A nanobody against a cupin domain protein

The binder covers a patch of strands and adjoining loops on a cupin domain-containing protein from Gammaproteobacteria, where charged side chains lie among apolar ones. All structures here are modelled, and computation, not measurement, decides whether a change strengthens, weakens or maintains binding.

Target: MNLHADRSQLAVVRSHELPWLPSPLAGVDRRPLERLGGEVALATSIVRYAPGSHFSRHRHDLGEEFLVLEGTFSDEHGDYPAGSYVRNPPGSEHSPFSRDGCLLFVKLRQMAPADRELVCVRPSGKSWPEGDLEPISRRPLWARADIRVDLERWSAGATGTIGSSGGGAEWLLLEGSLGATSDGLASHQSMTAGTWVRDPQAQLGALTSATGALLWVKRGHLPEEGGAPPIET

Starting nanobody: EVQLVESGGGLVQAGESLRLSCAASGSISRYPFVGWYRQPPGKQREGVAAIFGGDGATYAESVKGRFAISKANAKNTVYLQMNSLRPEDTAVYYCKVGRIGEEYWGQGTQVTVSS

Predicted structure:
């Protein structure tokens, strides 16, 4: 099934409004956000593991990148509490499980074929800067060339942009809210936790967070025009 | 920061019910993840039930249909209703709440189910 398959186009999905779809693995459900192809597809999804779930060893063709949103994800290499960011490069293998249950934001088959970098960044535990001094703060999770992945915190009342002129921006609202500063796309007037946005051309413009917000943000990876390769270069 | 205190454990006979409570020292409405876990004698801690993902409850297969988790934000309390208890449900039961970058556990409450 193709879903938002033209990655040069704006997509806004309120993932919390999507039904949970069963996966081939018992105890794992999905809320698809973007998908190009069939069973072996480029995919971005919210994934839910039931408590006590476990799965056989499997291999990540073209890689797997994820953020733990809630609960704890585990494999034979360790435990990844909420806030953990992981990149499993092409050809890597693991046997995942979740004793607690967990919710993940997962991107599959989007890495460069020659990528061999295993990444694991656990939550820092440090406080964010005071909002008066730094209304929008970033914590780097990963970067390569022009592509960056960050956690980004907006204090209440902060105004700014997420979009980029080169390679666009993709983001997931983890906590709080964002809305248009001026009259923008009406369906994006108020975005809450669970909203996923892919904005290759900076169409959303300036945003304001009335409540404060926490985001996962990836910049620089999106094509400017349709037909471009769907993977990181 | 929040502290969690479990209560409602005890000794019961097989087939009986218990209701566990997990009282929080502060607001739990800001913790989208809440869950109950248990550690049977001589075994690793295992998940029992959780509420996360903005959705209803999820359960371990061994307790489905018998246990029910609920979250009472107004009371800052998470509950586990345990019906049709079996000797294999004997364990220390723990509650957990969490959000990105934070998780908190209770100290546990003993549940013993005699045959």

Numbering runs sequentially along each chain, not by an antibody scheme. Each mutant changes the binder and is compared with the baseline, the best design so far.

Problem: How does tryptophan in place of Asp55 affect binding?

Solution: Predicted binding stays about the same, so Asp55 remains. This CDR2 aspartate has no steady contact, whereas tryptophan rests against target His16, Trp20, Arg31, Ile46, Leu103 and Gly194. Covering more surface need not bring a gain.

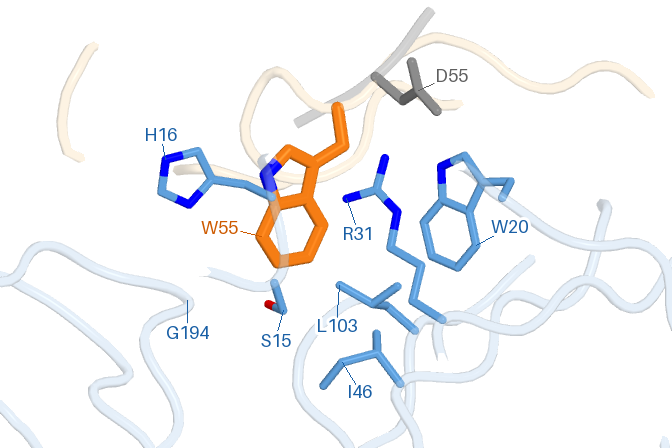
Tryptophan (orange) in place of Asp55 (gray), with target residues including His16, Trp20 and Arg31 in blue. Here and below, any dashes link polar atoms that lie close in one sampled model; the text follows the consensus of the predictions, so the two can differ.

Problem: Will the mutant with tyrosine in place of Lys96 bind worse?

Solution: Yes, far worse by prediction. In CDR3, lysine hydrogen-bonds to target Thr72 and forms a salt bridge with target Asp100. The mutant cannot be placed reliably, possibly because neutral tyrosine leaves that acid without its partner.

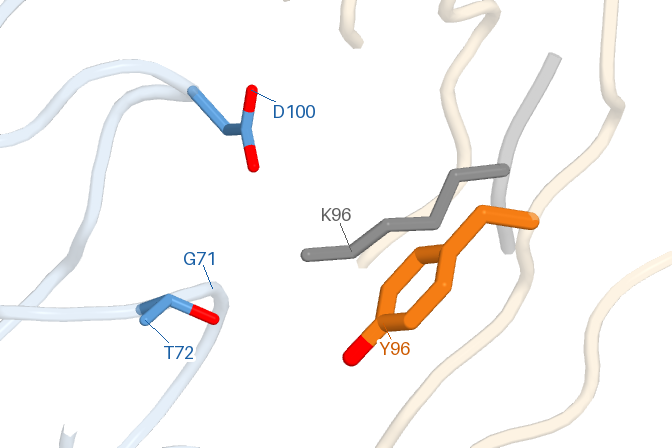
Tyrosine in place of Lys96, with target Gly71, Thr72 and Asp100.

Problem: Does asparagine in place of Glu103 weaken or strengthen the grip?

Solution: It weakens the predicted grip. This CDR3 glutamate only grazes target Thr72, and the mutant's position is uncertain, so the contacts do not explain the loss.

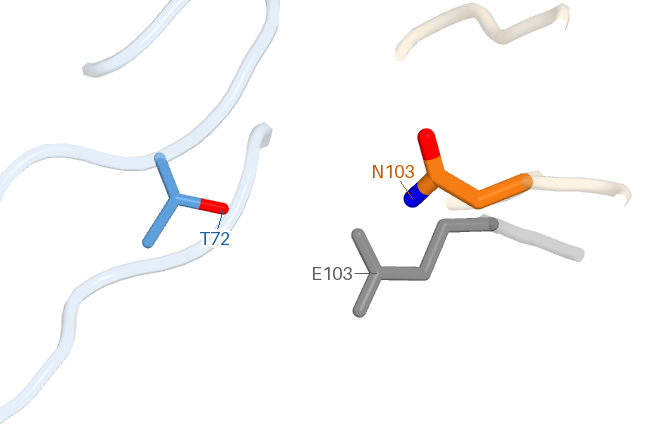
Asparagine in place of Glu103, with target Thr72.

Problem: Does tyrosine in place of Arg99 bring stronger binding?

Solution: No, predicted binding falls sharply. The binder's CDR3 arginine forms a salt bridge with target Glu175. No dependable model of the mutant complex emerges, but losing this charge pair is a likely cause.

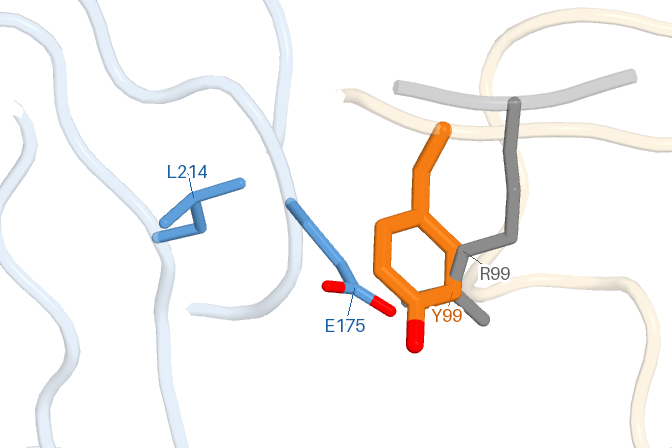
Tyrosine in place of Arg99, with target Glu175 and Leu214.

Problem: What does tyrosine in place of Phe33 do to binding?

Solution: It boosts predicted binding, and this mutant becomes the baseline. Both CDR1 rings lie against target Glu70 and Gly71. Phenylalanine also touches target Asp100, while tyrosine hydrogen-bonds to that residue's backbone. The added hydroxyl seems to supply a polar link without sacrificing the ring's fit.

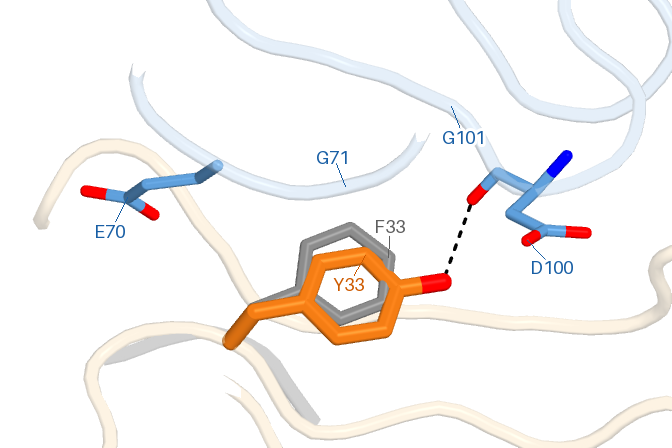
Tyrosine in place of Phe33, with target Glu70, Gly71 and Asp100.

Problem: Is the mutant with arginine in place of Tyr33 a poorer binder?

Solution: Yes, it is expected to be much poorer. No trustworthy arrangement replaces tyrosine's contacts with target Glu70, Gly71 and Asp100. Despite the nearby acids, this position appears to need an aromatic ring more than a positive charge.

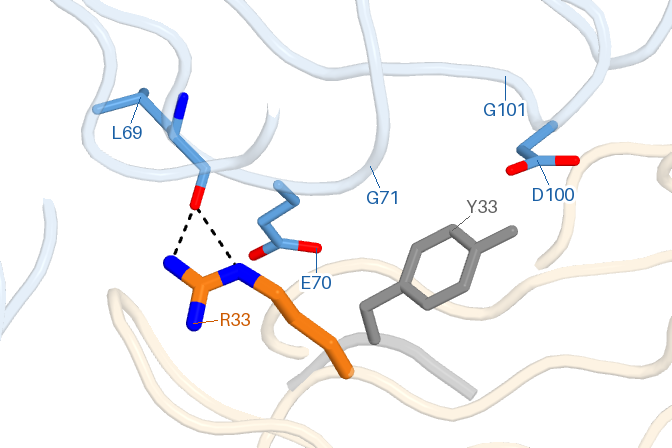
Arginine in place of Tyr33, with target Glu70, Gly71 and Asp100.

Problem: Does proline in place of Gly101 loosen or tighten the hold?

Solution: It greatly loosens the modelled hold. This CDR3 glycine makes a backbone-to-backbone hydrogen bond with target Ala82, whereas proline, rigid and lacking an amide hydrogen, merely brushes Ala82 and target Pro123. Binder Tyr33 also loses its hydrogen bond, and CDR1 loses some packing. New contacts from binder Gly47, Thr58 and Arg99 do not compensate.

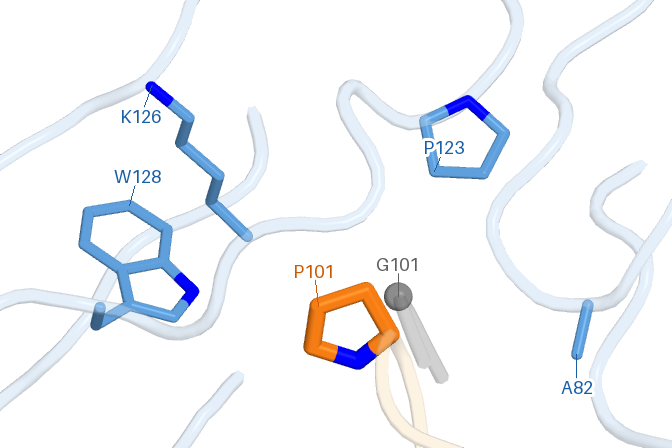
Proline in place of Gly101, with target Ala82 and Pro123.

Problem: Does tryptophan in place of Ile100 improve on the baseline?

Solution: No, computed binding is far weaker. In CDR3, isoleucine nestles against target Leu69, Gly83, Leu174 and Leu214. Tryptophan keeps the last three and trades Leu69 for target Leu67 and Leu151. The contacts remain apolar, so the trouble may be the ring's bulk or shape.

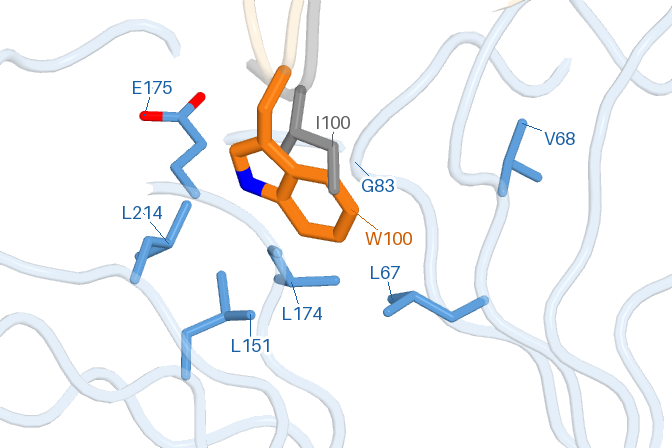
Tryptophan in place of Ile100, with target Leu67, Gly83, Leu151, Leu174 and Leu214.

Problem: How does lysine in place of Pro32 alter binding?

Solution: It erodes predicted binding. Both CDR1 residues lean on target Glu70, and lysine adds a hydrogen bond to the backbone of target Leu174. The contacts alone do not account for the decline, though proline may help by stiffening the loop.

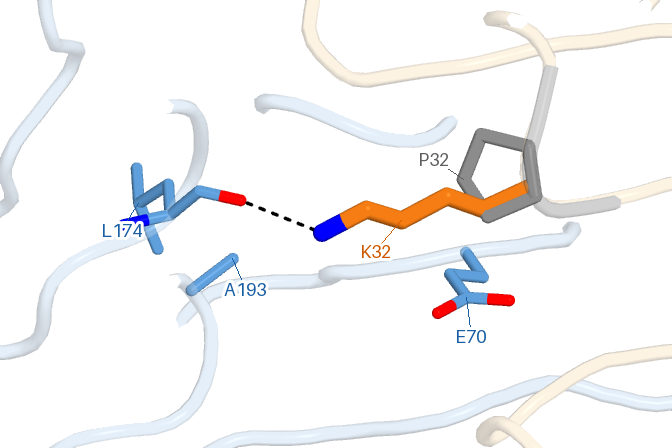
Lysine in place of Pro32, with target Glu70 and Leu174.

Problem: Will the mutant with serine in place of Gly56 bind less well?

Solution: No, it is predicted to bind better and becomes the baseline. Glycine has no lasting contact from this CDR2 position, while serine hydrogen-bonds to target Arg48. The gain comes despite the loss of a salt bridge that binder Asp55 makes with target Arg31 in the preceding baseline. A small polar side chain seems to suit this spot.

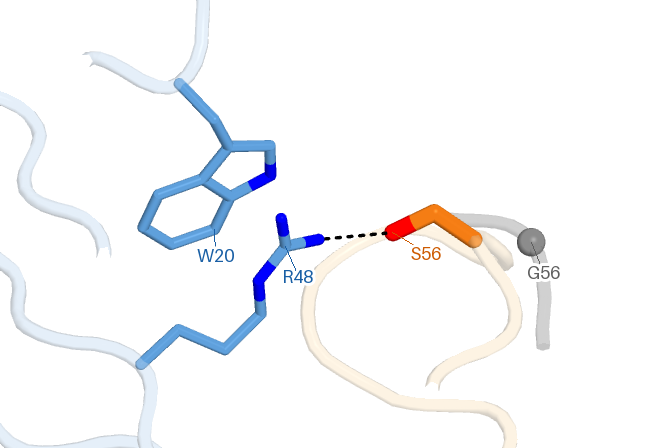
Serine in place of Gly56, with target Trp20 and Arg48.

Problem: Does leucine in place of Phe52 weaken or strengthen the grip?

Solution: It greatly strengthens the computed grip, and the change is carried forward. This CDR2 leucine keeps phenylalanine's contacts with target Arg48, Glu70, Gly101 and Cys102 but no longer reaches target Leu103. In the framework, binder Arg45 gains a salt bridge with target Asp100 and lies against target Arg99 despite their like charges. Binder Lys96 lets go of target Thr72, and binder Ile100 of target Leu69. The smaller side chain may let the whole nanobody settle more favorably.

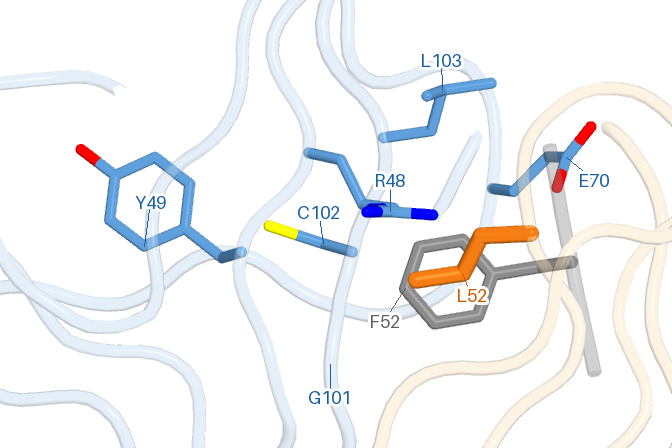
Leucine in place of Phe52, with target Arg48, Glu70, Gly101, Cys102 and Leu103.

Problem: Does arginine in place of Gly101 produce tighter binding?

Solution: No, modelled binding weakens greatly. The binder docks differently, and glycine's backbone bond to target Ala82 gives way to arginine touching target Leu103 and forming a salt bridge with target Glu70. Together with the proline result, this suggests that the original arrangement needs glycine's small size or flexibility.

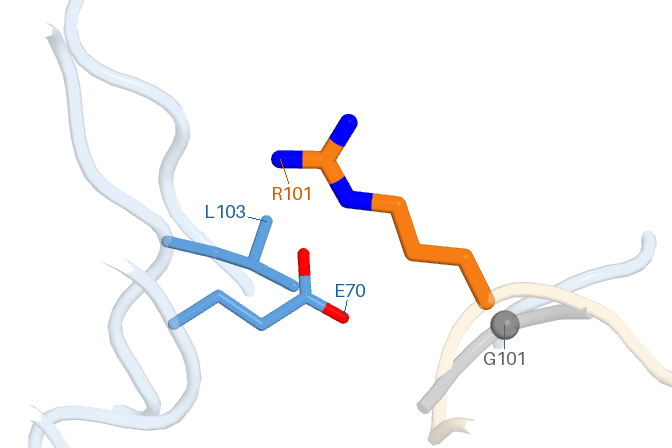
Arginine in place of Gly101, with target Glu70 and Leu103 and the old binder laid onto the new pose.

Problem: What effect does phenylalanine in place of Ser56 have?

Solution: It sharply lowers predicted binding. In the current baseline, serine hydrogen-bonds to target Trp20 as well as Arg48. Phenylalanine presses against both but bonds to neither, and is probably too large or too apolar here.

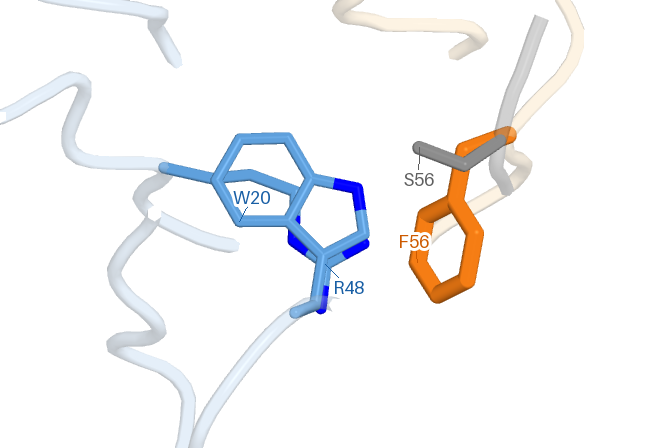
Phenylalanine in place of Ser56, with target Trp20 and Arg48.

Problem: Is the mutant with proline in place of Gly53 going to bind worse?

Solution: Yes, much worse in the prediction. The backbone of this CDR2 glycine hydrogen-bonds to target Arg31 and Glu70. The mutant's placement is unresolved, but proline plausibly disrupts the backbone geometry those bonds require.

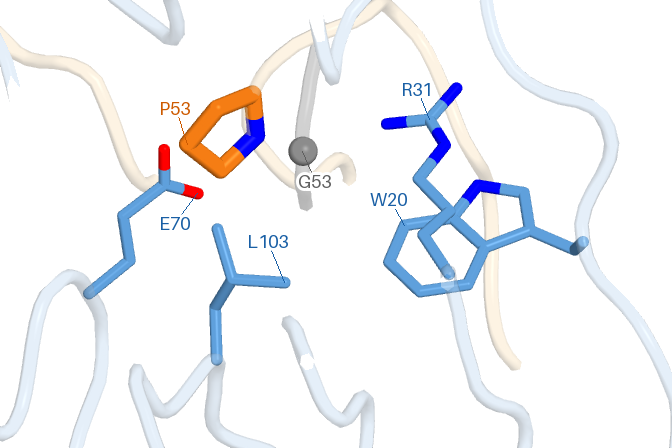
Proline in place of Gly53, laid onto the earlier design's pose, with target Arg31 and Glu70.

Problem: Does asparagine in place of Ser56 loosen or tighten the hold?

Solution: Neither; the predicted hold is essentially unchanged, and serine stays. Asparagine only skims target Trp20, Arg31 and Arg48. Serine's two hydrogen bonds therefore seem dispensable, and modest size with polarity may matter more.

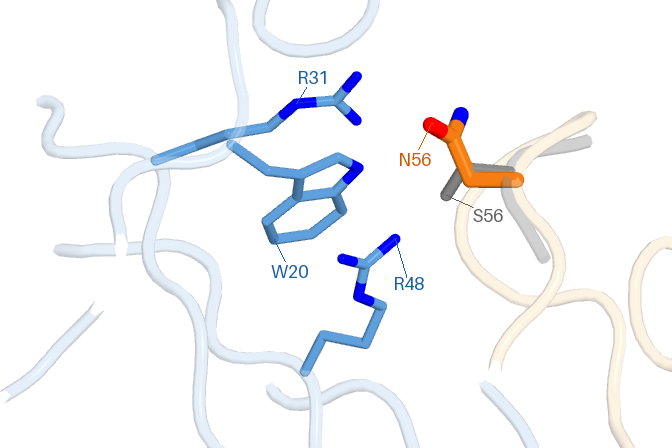
Asparagine in place of Ser56, with target Trp20, Arg31 and Arg48.

Problem: Does aspartate in place of Ile100 give stronger binding than the baseline?

Solution: No, expected binding drops steeply. Isoleucine now sits against target Ala82, Gly83, Leu174 and Leu214, and the mutant has no convincing docked position. Burying a charge among these apolar residues would probably be costly.

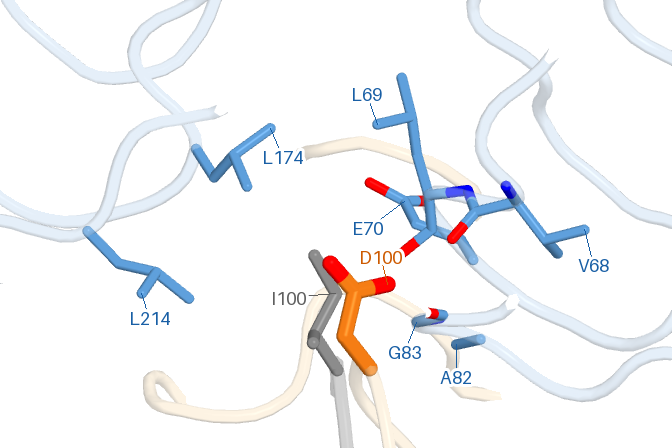
Aspartate in place of Ile100, laid onto the earlier design's pose, with target Ala82, Gly83, Leu174 and Leu214.

The best design carries tyrosine in place of Phe33, leucine in place of Phe52 and serine in place of Gly56. It is predicted to bind far better than the starting nanobody, with a confidently modelled interface.

Final nanobody: EVQLVESGGGLVQAGESLRLSCAASGSISRYPYVGWYRQPPGKQREGVAAILGGDSATYAESVKGRFAISKANAKNTVYLQMNSLRPEDTAVYYCKVGRIGEEYWGQGTQVTVSS

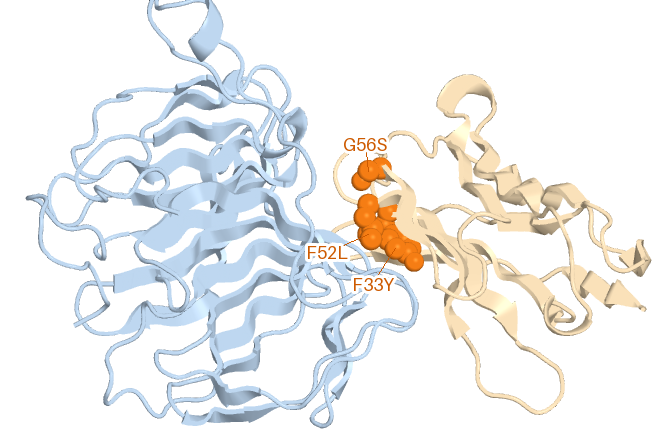
The whole final complex, with the target pale blue, the binder pale orange and side chains that differ from the start as orange spheres.

Against this target, the predictions favor positive charges at binder positions 96 and 99, facing target Asp100 and Glu175, and a medium-sized apolar side chain at binder position 100, against target Leu174 and Leu214. Around target Glu70, they favor proline at binder position 32, tyrosine at 33 and leucine over phenylalanine at 52. Position 56 suits a small polar residue beside target Trp20 and Arg48. Binder Gly53 and Gly101 bond through their backbones and are best kept, as is binder Glu103, for less clear reasons. Framework Arg45 and Gly47 also hold the target's Arg99 and Asp100 loop, though neither was varied.

The predictions disfavor removing those positive charges, placing proline at either glycine, adding large rings at binder positions 56 or 100, and introducing charge at 32, 33, 100 or 101.